An antibody Fv against a bacterial acyl carrier protein

A methionine stands out on this surface, a flexible, oily side chain on a helix otherwise crowded with acids. It belongs to our target, a bacterial acyl carrier protein. Every structure and outcome here is computed, and none rests on a binding measurement.

Here is the target: MGTEILAIRVKRVISEVLGVPEYEVTDEAIFVEDLGADSLDIVELVMALEEEFDHDVPENSLADLRTVGDVVNYLTSHKDSL

And here is the starting Fv: VH: EVKLLESGPGLVQPSQTLSLTCTVSGFSLTRREVSWVRQPPGKGLEWIAAIKYDGDKKYNSALKSRLSINRDTSKSQVFLKMNSLQTEDTAIYFCTRRKGLSQFDYWGPGTMVTVSS VL: DIQMTQSPPSLSASLGDKVTITCQASQDIKGYLAWYQQKPGKAPRQLIRYAPLLELGTPSRFSGSGSGRDFSFSISNVASEDIASYYCLQINSGFTFGAGTKLEIK

Predicted structure:
């Protein structure tokens, strides 16, 4: 299971939860400024990712997850738990 | 400001084809999904069809054989056709925007369709 | 297809009561459930998404809970503006509304 497969799967979840086209879900995309997410959208996204990957995202990590790439890197760093 | 507005024939006869239009403003059909939801008088809500930002279409499986959804993105319009109408198809028909997985966030006021001999 | 069983079909409450509405899914839908309010003659309004998450503008006396197959929606301190029909919606696979619950104030 490579980092690329995880990244593709994460980006599809982001696209579906936020209702944005997959081609806009780049590593550099900022959830708020680029993808139009508000604070409730971010909470919903985190809950959906936790469910889809069976992995808890600690509350104190949420502020560090500004971009799509931040989420991919977080989950990749914790892939042993997945 | 996001708005959706349904228009349709009002009264139709059984066996005819229903044609409905949803005109949208304040957003692009190439970025957001639009659905049709109907409600028979005094009864509950039933989702019937959607067209996604990329043009992919989804249909309620029980109705799929009678439904066609299309759009014209340049006119900001979504179209629903339902053939072989029956009296059970009498309902208010709403169009609604889907923002994300859990959200139909804007709704039109609905248009009443009566199917009667 | 996923079936949604919503109970009760109607409720009569006094002002200030707490009321609870339930939805049961025919299969596991994780947390993919929303709650809608529809006032007479109006389009539905989403109150709650992803089981417990209140939409912005939803009063805190509304709440949702549940996961998997069993979900609850509650109104504490029922007010006259809460006269409406309430619907759950599953979005895990397709879209299925519950049959609805009509709330009346006695």
């Amino acid at each position: 299971m490579g980092t690329e497969i995880l990244a593709i799967r994460v980006k599809r979840v982001i696209s579906e939860v936020l209702g944005v086209p997959e081609y806009e879900v780049t590593d550099e995309a900022i959830f708020v400024e680029d993808l139009g997410a508000d604070s409730l959208d971010i909470v919903e996204l985190v809950m959906a990712l936790e469910e889809e990957f069976d992995h808890d995202v600690p509350e104190n990590s949420l502020a560090d997850l500004r971009t799509v790439g931040d989420v991919v890197n977080y989950l990749t760093s914790h892939k042993d738990s997945l | 400001e996001v708005k959706l507005l349904e228009s349709g024939p009002g009264l139709v006869q059984p066996s005819q084809t229903l044609s409905l239009t949803c005109t949208v403003s304040g957003f692009s059909l190439t970025r957001r999904e639009v659905s049709w939801v109907r409600q028979p008088p005094g009864k509950g809500l039933e989702w019937i069809a959607a067209i996604k930002y990329d043009g992919d279409k989804k249909y309620n499986s029980a109705l799929k054989s009678r439904l066609s959804i299309n759009r014209d993105t340049s006119k900001s319009q979504v179209f629903l056709k339902m053939n072989s109408l029956q009296t059970e198809d009498t309902a208010i028909y709403f169009c609604t925007r889907r923002k994300g997985l859990s959200q139909f966030d804007y709704w039109g006021p609905g248009t009443m369709v009566t199917v009667s001999s | 297809d996923i079936q949604m069983t919503q109970s009760p079909p109607s409720l009569s409450a006094s002002l200030g009561d707490k009321v609870t509405i339930t939805c049961q899914a025919s299969q596991d839908i994780k947390g993919y459930l929303a709650w809608y309010q529809q006032k007479p003659g109006k389009a539905p309004r989403q109150l709650i998404r992803y089981a417990p998450l209140l939409e912005l503008g939803t009063p805190s006396r509304f709440s949702g809970s549940g996961s998997g197959r069993d979900f609850s929606f509650s109104i504490s301190n029922v007010a006259s503006e809460d006269i409406a029909s309430y619907y759950c919606l599953q979005i895990n696979s397709g879209f299925t509304f519950g049959a609805g619950t009509k709330l009346e104030i006695k």

Heavy-chain residues carry H:, light-chain residues carry L:, and target residues have no prefix. Numbering runs sequentially along each chain, without an antibody scheme. Each step makes replacements in the template, the best design so far.

That methionine is Met47. At the outset, the light chain covers it and neighboring Leu40, Val43 and Glu44. CDR-H3 meets Glu16, Val17, Asp41 and Glu44, while CDR-H1 and CDR-H2 face the stretch from Gly19 to Glu24.

We begin with H:Y53V + L:R49Y, and predicted affinity falls sharply. In the template, H:Tyr53 of CDR-H2 rests on Pro21, and the framework residue L:Arg49 forms salt bridges with Asp41 and Glu44. The variant has no reliable pose, so we can only infer that losing the ring, the charge or both is costly.

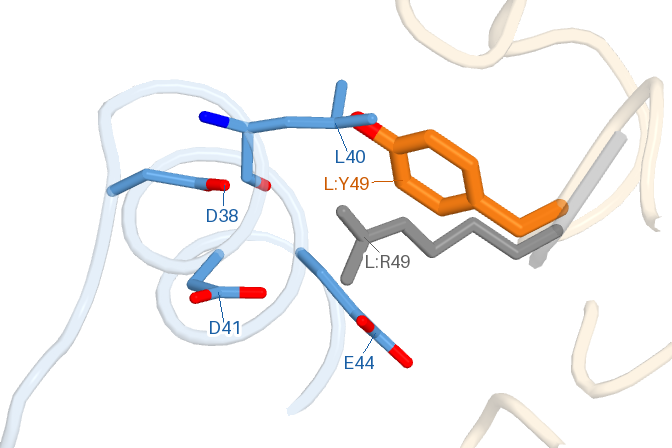
L:R49Y overlaid on the template's pose near Asp38, Leu40, Asp41 and Glu44, with the old side chain gray, the new one orange and target residues blue. Each close-up shows one of several predicted models, with close polar atoms joined by dashes; the text goes by what most predictions agree on, which may be fewer bonds.

H:S102D + L:P52Q is far less likely to bind, by the model. H:Ser102 in CDR-H3 hydrogen-bonds to Glu44, and L:Pro52 in CDR-L2 touches Met47. No convincing complex emerges, but an aspartate facing Glu44 would plausibly be repelled.

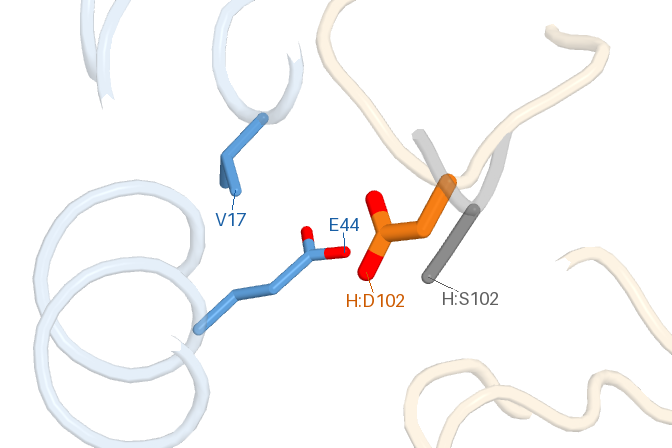
H:S102D overlaid on the template's pose, with Val17 and Glu44.

H:R31Y + H:Y53I is predicted to bind much worse. It removes both the salt bridge from H:Arg31 in CDR-H1 to Glu24 and the ring on Pro21. The pose becomes uncertain, and either loss could be responsible.

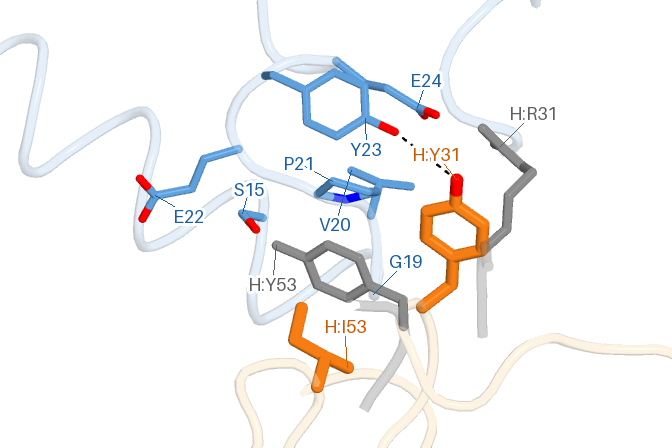
H:R31Y + H:Y53I beside Ser15 and the stretch from Gly19 to Glu24.

H:G100F + L:Y50I is predicted to impair binding severely. H:Gly100 in CDR-H3 skims Glu16 through Gly19, where a ring may not fit. L:Tyr50 in CDR-L2 lies against Glu44 and Met47, which isoleucine might cover less well. Without a dependable pose, both ideas remain inferences.

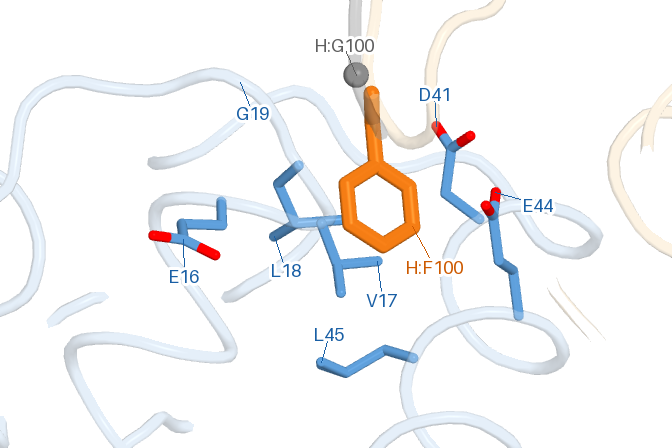
H:G100F overlaid on the template's pose near Glu16 through Gly19, Asp41, Glu44 and Leu45.

With H:R32K + L:G31K, predicted affinity rises. In CDR-H1, lysine keeps the hydrogen bond that arginine made to the Gly19 backbone. In CDR-L1, the glycine had no lasting contact, and the new lysine just grazes Met47. Such small differences hardly explain the gain, though extra positive charge may suit this acidic target. This pair enters the template.

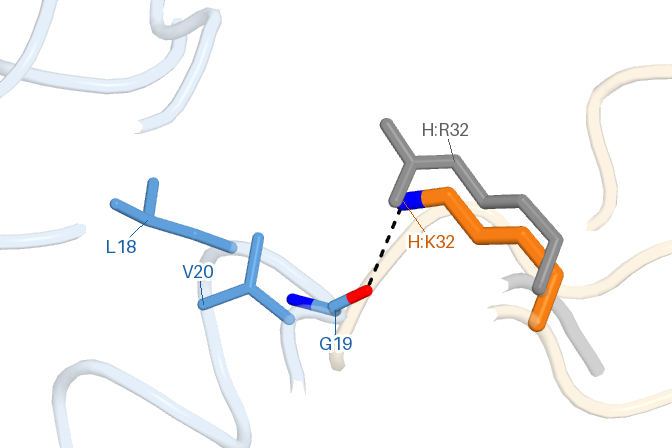
H:R32K beside Leu18, Gly19 and Val20.

H:Y53F + L:L53I is predicted to bind worse. The phenylalanine keeps Pro21 and adds Val20, isoleucine in CDR-L2 retains the leucine's contacts with Leu40, Val43, Glu44 and Met47, and H:Gln103 gains a hydrogen bond to Asp41. The contacts leave the decline unexplained, and the template stays.

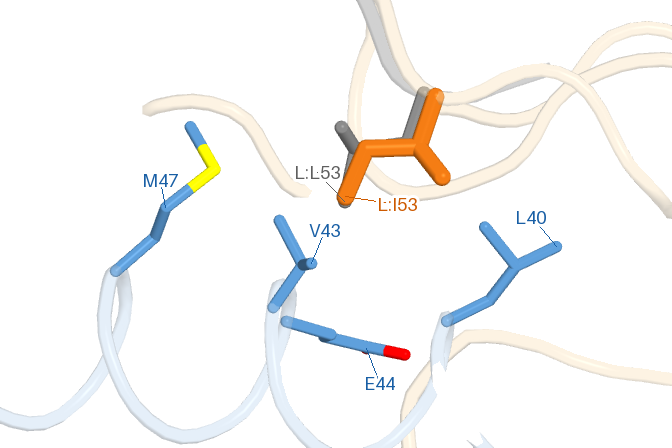
L:L53I among Leu40, Val43, Glu44 and Met47.

Predicted affinity falls with H:L101I + L:L53V. H:Leu101 in CDR-H3 makes backbone-to-backbone hydrogen bonds with Glu16 and Val17, and isoleucine keeps only the Glu16 bond. The shorter L:Val53 reaches only Leu40. Although L:Arg49 gains a salt bridge to Asp38, branching near the backbone may fit poorly at either site.

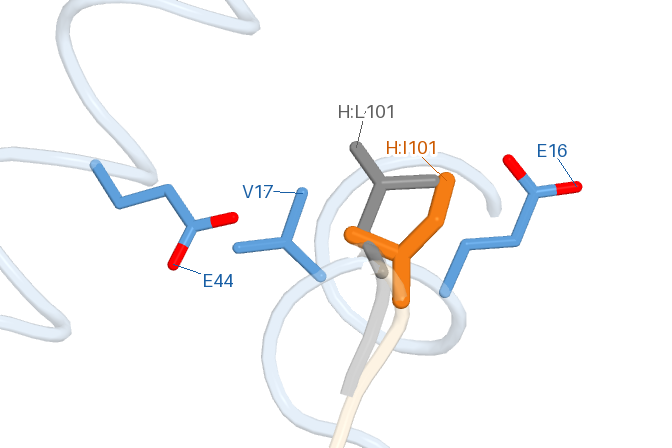
H:L101I with Glu16, Val17 and Glu44.

L:Y32Q + L:P52L is predicted to improve binding. The CDR-L1 tyrosine only brushed Ala48, and glutamine makes no steady contact. The proline by now scarcely reaches Met47, whereas leucine settles against it. Better hydrophobic cover is a plausible reason, though the replacements are not separated. We carry both forward.

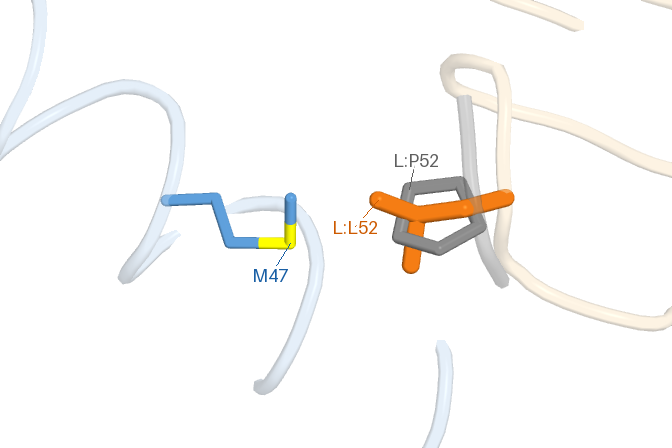
L:P52L next to Met47.

H:R31Y + L:Y50R is less likely to bind, by the model. H:Tyr31 lies against Val20, Pro21 and Glu24 but gives up the salt bridge. L:Arg50 still covers Glu44, Met47 and Ala48, and trades the tyrosine's hydrogen bond to Glu51 for salt bridges with Glu44 and Glu51. Meanwhile L:Leu52 loses Met47. New charge pairs, it seems, need not repay what is lost.

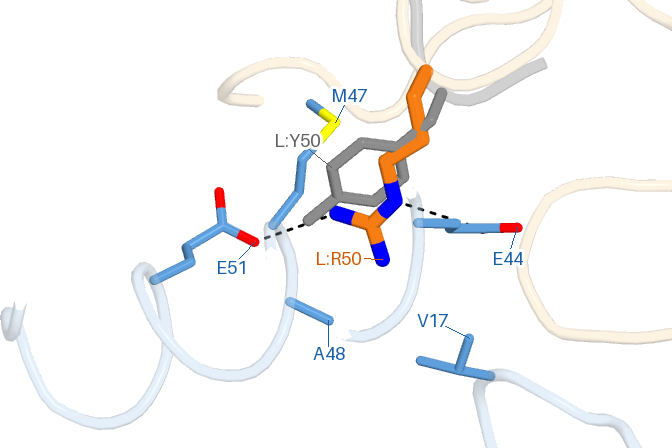
L:Y50R with Val17, Glu44, Met47, Ala48 and Glu51.

With L:K31F + L:Y50W, predicted affinity falls steeply. In the template, L:Lys31 now rests on Met47, which L:Tyr50 also covers while bonding to Glu51. The variant cannot be placed with confidence. The bulky rings may crowd the helix, and a positive charge and a hydroxyl are gone too.

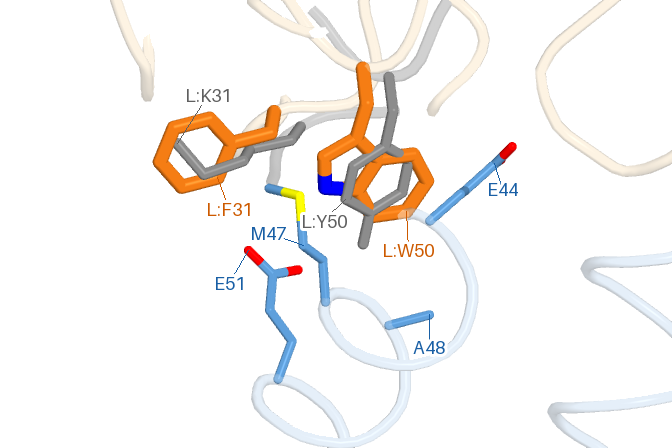
L:K31F + L:Y50W near Glu44, Met47, Ala48 and Glu51.

L:K31M + L:R49H is predicted to bind far worse and has no trustworthy pose. Methionine could mimic the lysine's contact with Met47, but not its charge. Histidine, shorter than arginine and mostly neutral, is unlikely to keep the bridges to Asp41 and Glu44.

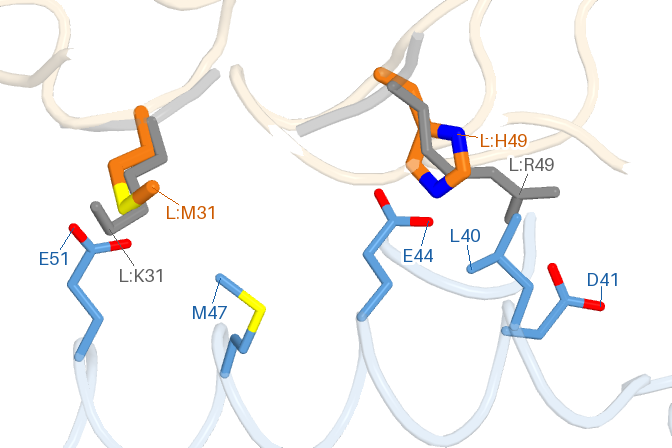
L:K31M + L:R49H overlaid on the template's pose, with Leu40, Asp41, Glu44, Met47 and Glu51.

H:Y53R + H:G100D is predicted to impair binding greatly. It removes the tyrosine that covers Pro21 and, in this template, bonds to the Glu22 backbone. It also puts an acid where glycine passes close to Glu16. Either could explain why no clear pose is found.

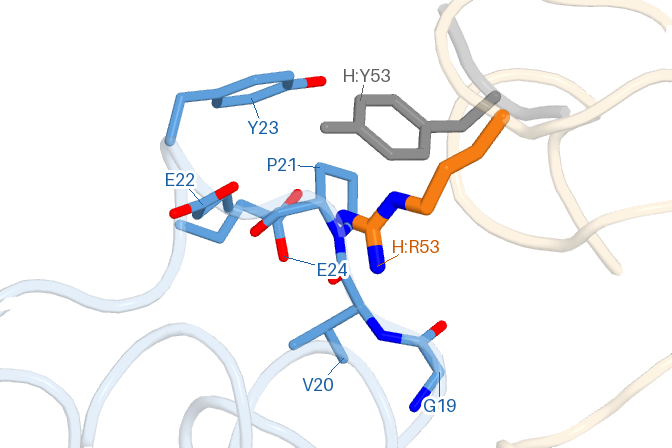
H:Y53R overlaid on the template's pose along Gly19 through Glu24.

H:T30S + L:Q32R is more likely to bind, by the model. Serine in CDR-H1 only skirts Pro21 and Tyr23, as threonine did. Arginine reaches Glu16 and forms a salt bridge where glutamine had no stable partner, which may account for the gain. Elsewhere, the L:Lys31 backbone gains a hydrogen bond to Glu51, and H:Lys99 loses a bridge to Asp38. This becomes the template.

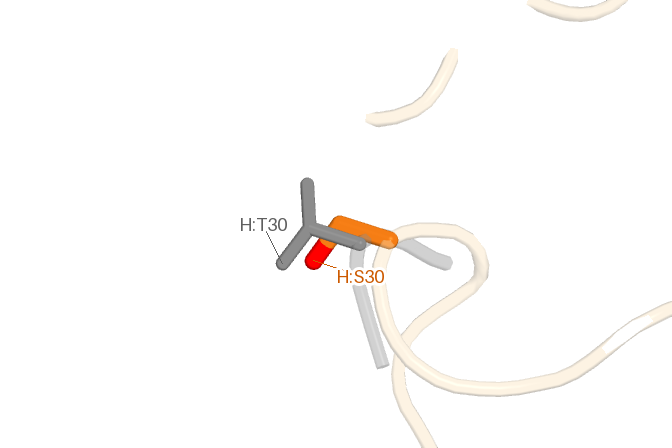
H:T30S, with no target residue close enough to be drawn.

Predicted affinity falls a long way with H:S102G + L:L53R. Glycine cannot keep the serine's hydrogen bond to Glu44, and arginine brings charge onto the oily patch of Leu40, Val43 and Met47. Both are plausible costs, but the pose is too uncertain to tell.

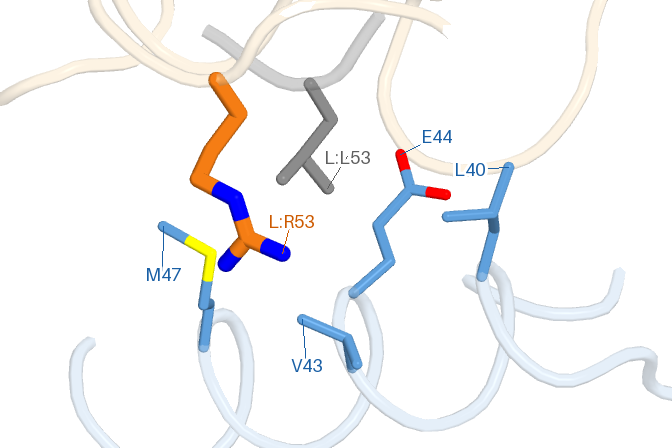
L:L53R near Leu40, Val43, Glu44 and Met47.

H:R31Y + L:K31S is predicted to bind worse. Tyrosine touches Pro21 and offers Glu24 a hydrogen bond in place of a salt bridge. Serine keeps the backbone bond to Glu51 and adds another but leaves Met47, while L:Tyr50 gains contact with Glu51. Neutral hydrogen bonds may be poor substitutes for positive charge here.

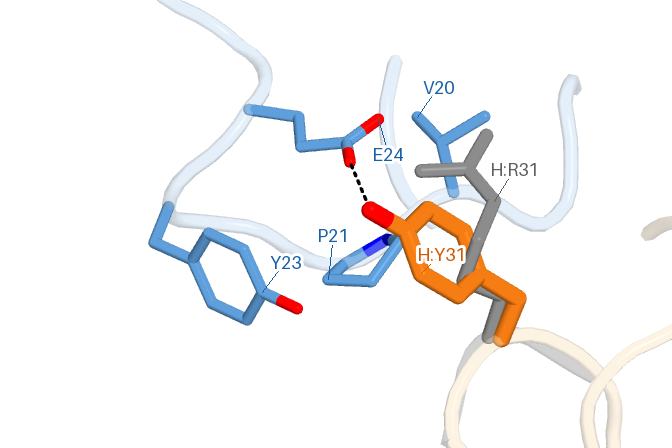
H:R31Y with Val20, Pro21, Tyr23 and Glu24.

H:Y53K + H:K99G is much less likely to bind, by the model, and yields no credible complex. The ring over Pro21 goes, as does the salt bridge from H:Lys99 in CDR-H3 to Asp41. A lysine in CDR-H2 apparently cannot make up for these combined losses.

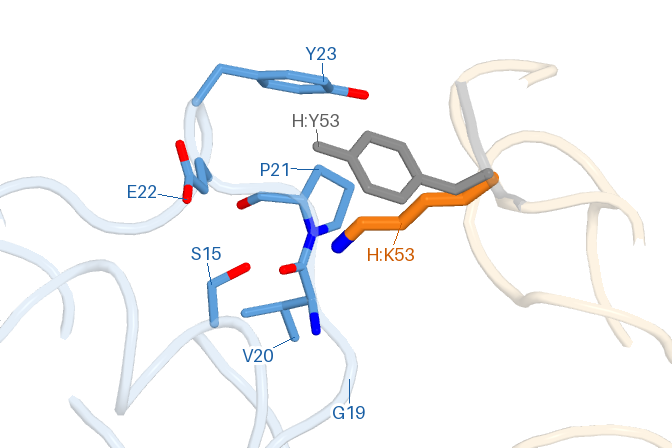
H:Y53K overlaid on the template's pose near Ser15 and Gly19 through Tyr23.

H:R31F + L:E55A is predicted to impair binding. Phenylalanine leans on Pro21 and abandons Glu24. In CDR-L2, alanine only grazes Leu40, as glutamate did, and L:Tyr50 again picks up Glu51. The missing salt bridge is the likeliest cause.

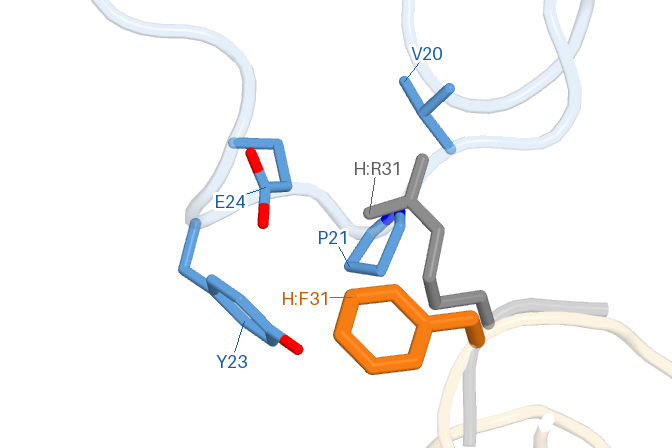
H:R31F with Val20, Pro21, Tyr23 and Glu24.

H:S30T + H:R31K leaves predicted affinity about the same. Threonine stays on the fringe of Pro21 and Tyr23, and lysine lies along Glu24 and preserves the salt bridge. This suggests that either basic residue serves at H:31. The template is unchanged.

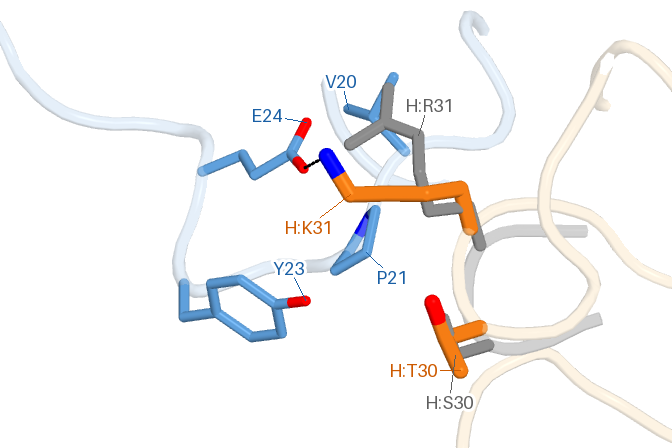
H:S30T + H:R31K near Val20, Pro21, Tyr23 and Glu24.

The best design overall therefore carries H:T30S + H:R32K + L:G31K + L:Y32R + L:P52L. It is predicted to bind far better than the starting Fv, with moderate confidence in the modelled interface.

Its sequences are: VH: EVKLLESGPGLVQPSQTLSLTCTVSGFSLSRKEVSWVRQPPGKGLEWIAAIKYDGDKKYNSALKSRLSINRDTSKSQVFLKMNSLQTEDTAIYFCTRRKGLSQFDYWGPGTMVTVSS VL: DIQMTQSPPSLSASLGDKVTITCQASQDIKKRLAWYQQKPGKAPRQLIRYALLLELGTPSRFSGSGSGRDFSFSISNVASEDIASYYCLQINSGFTFGAGTKLEIK

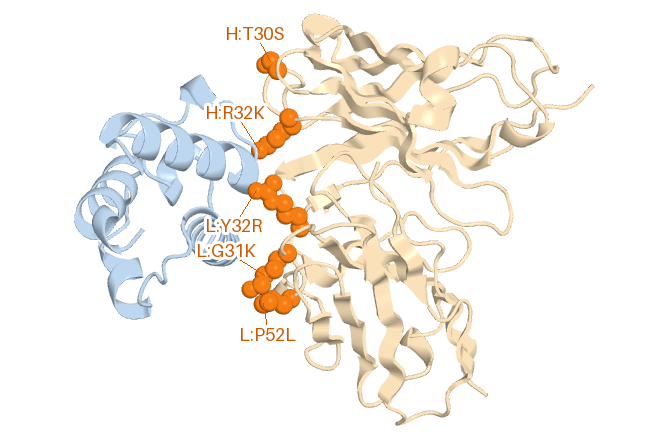
The whole final complex, with the target pale blue, the binder pale orange and side chains that differ from the start as orange spheres.

So what does this target want? Replacements came in pairs, so each preference is an inference. The predictions favor positive side chains facing its acids: arginine or lysine at H:31 for Glu24, H:Lys99 for Asp41, L:Arg49 for Asp41 and Glu44, and L:Arg32 for Glu16. Around Met47 they favor leucines at L:52 and L:53, the long chain of L:Lys31, and L:Tyr50, which also bonds to Glu51. On the heavy chain, they favor H:Tyr53 over Pro21, H:Lys32 at the Gly19 backbone, and a CDR-H3 that keeps H:Gly100 small, H:Leu101 against Glu16 and Val17, and H:Ser102 bonded to Glu44.

They disfavor new acids in CDR-H3, aromatic rings in place of the basic residues, and branched or charged substitutes for L:Leu53. Even positive charge is favored only in the right place, since every design that trades H:Tyr53 or L:Tyr50 for a basic residue is predicted to bind worse.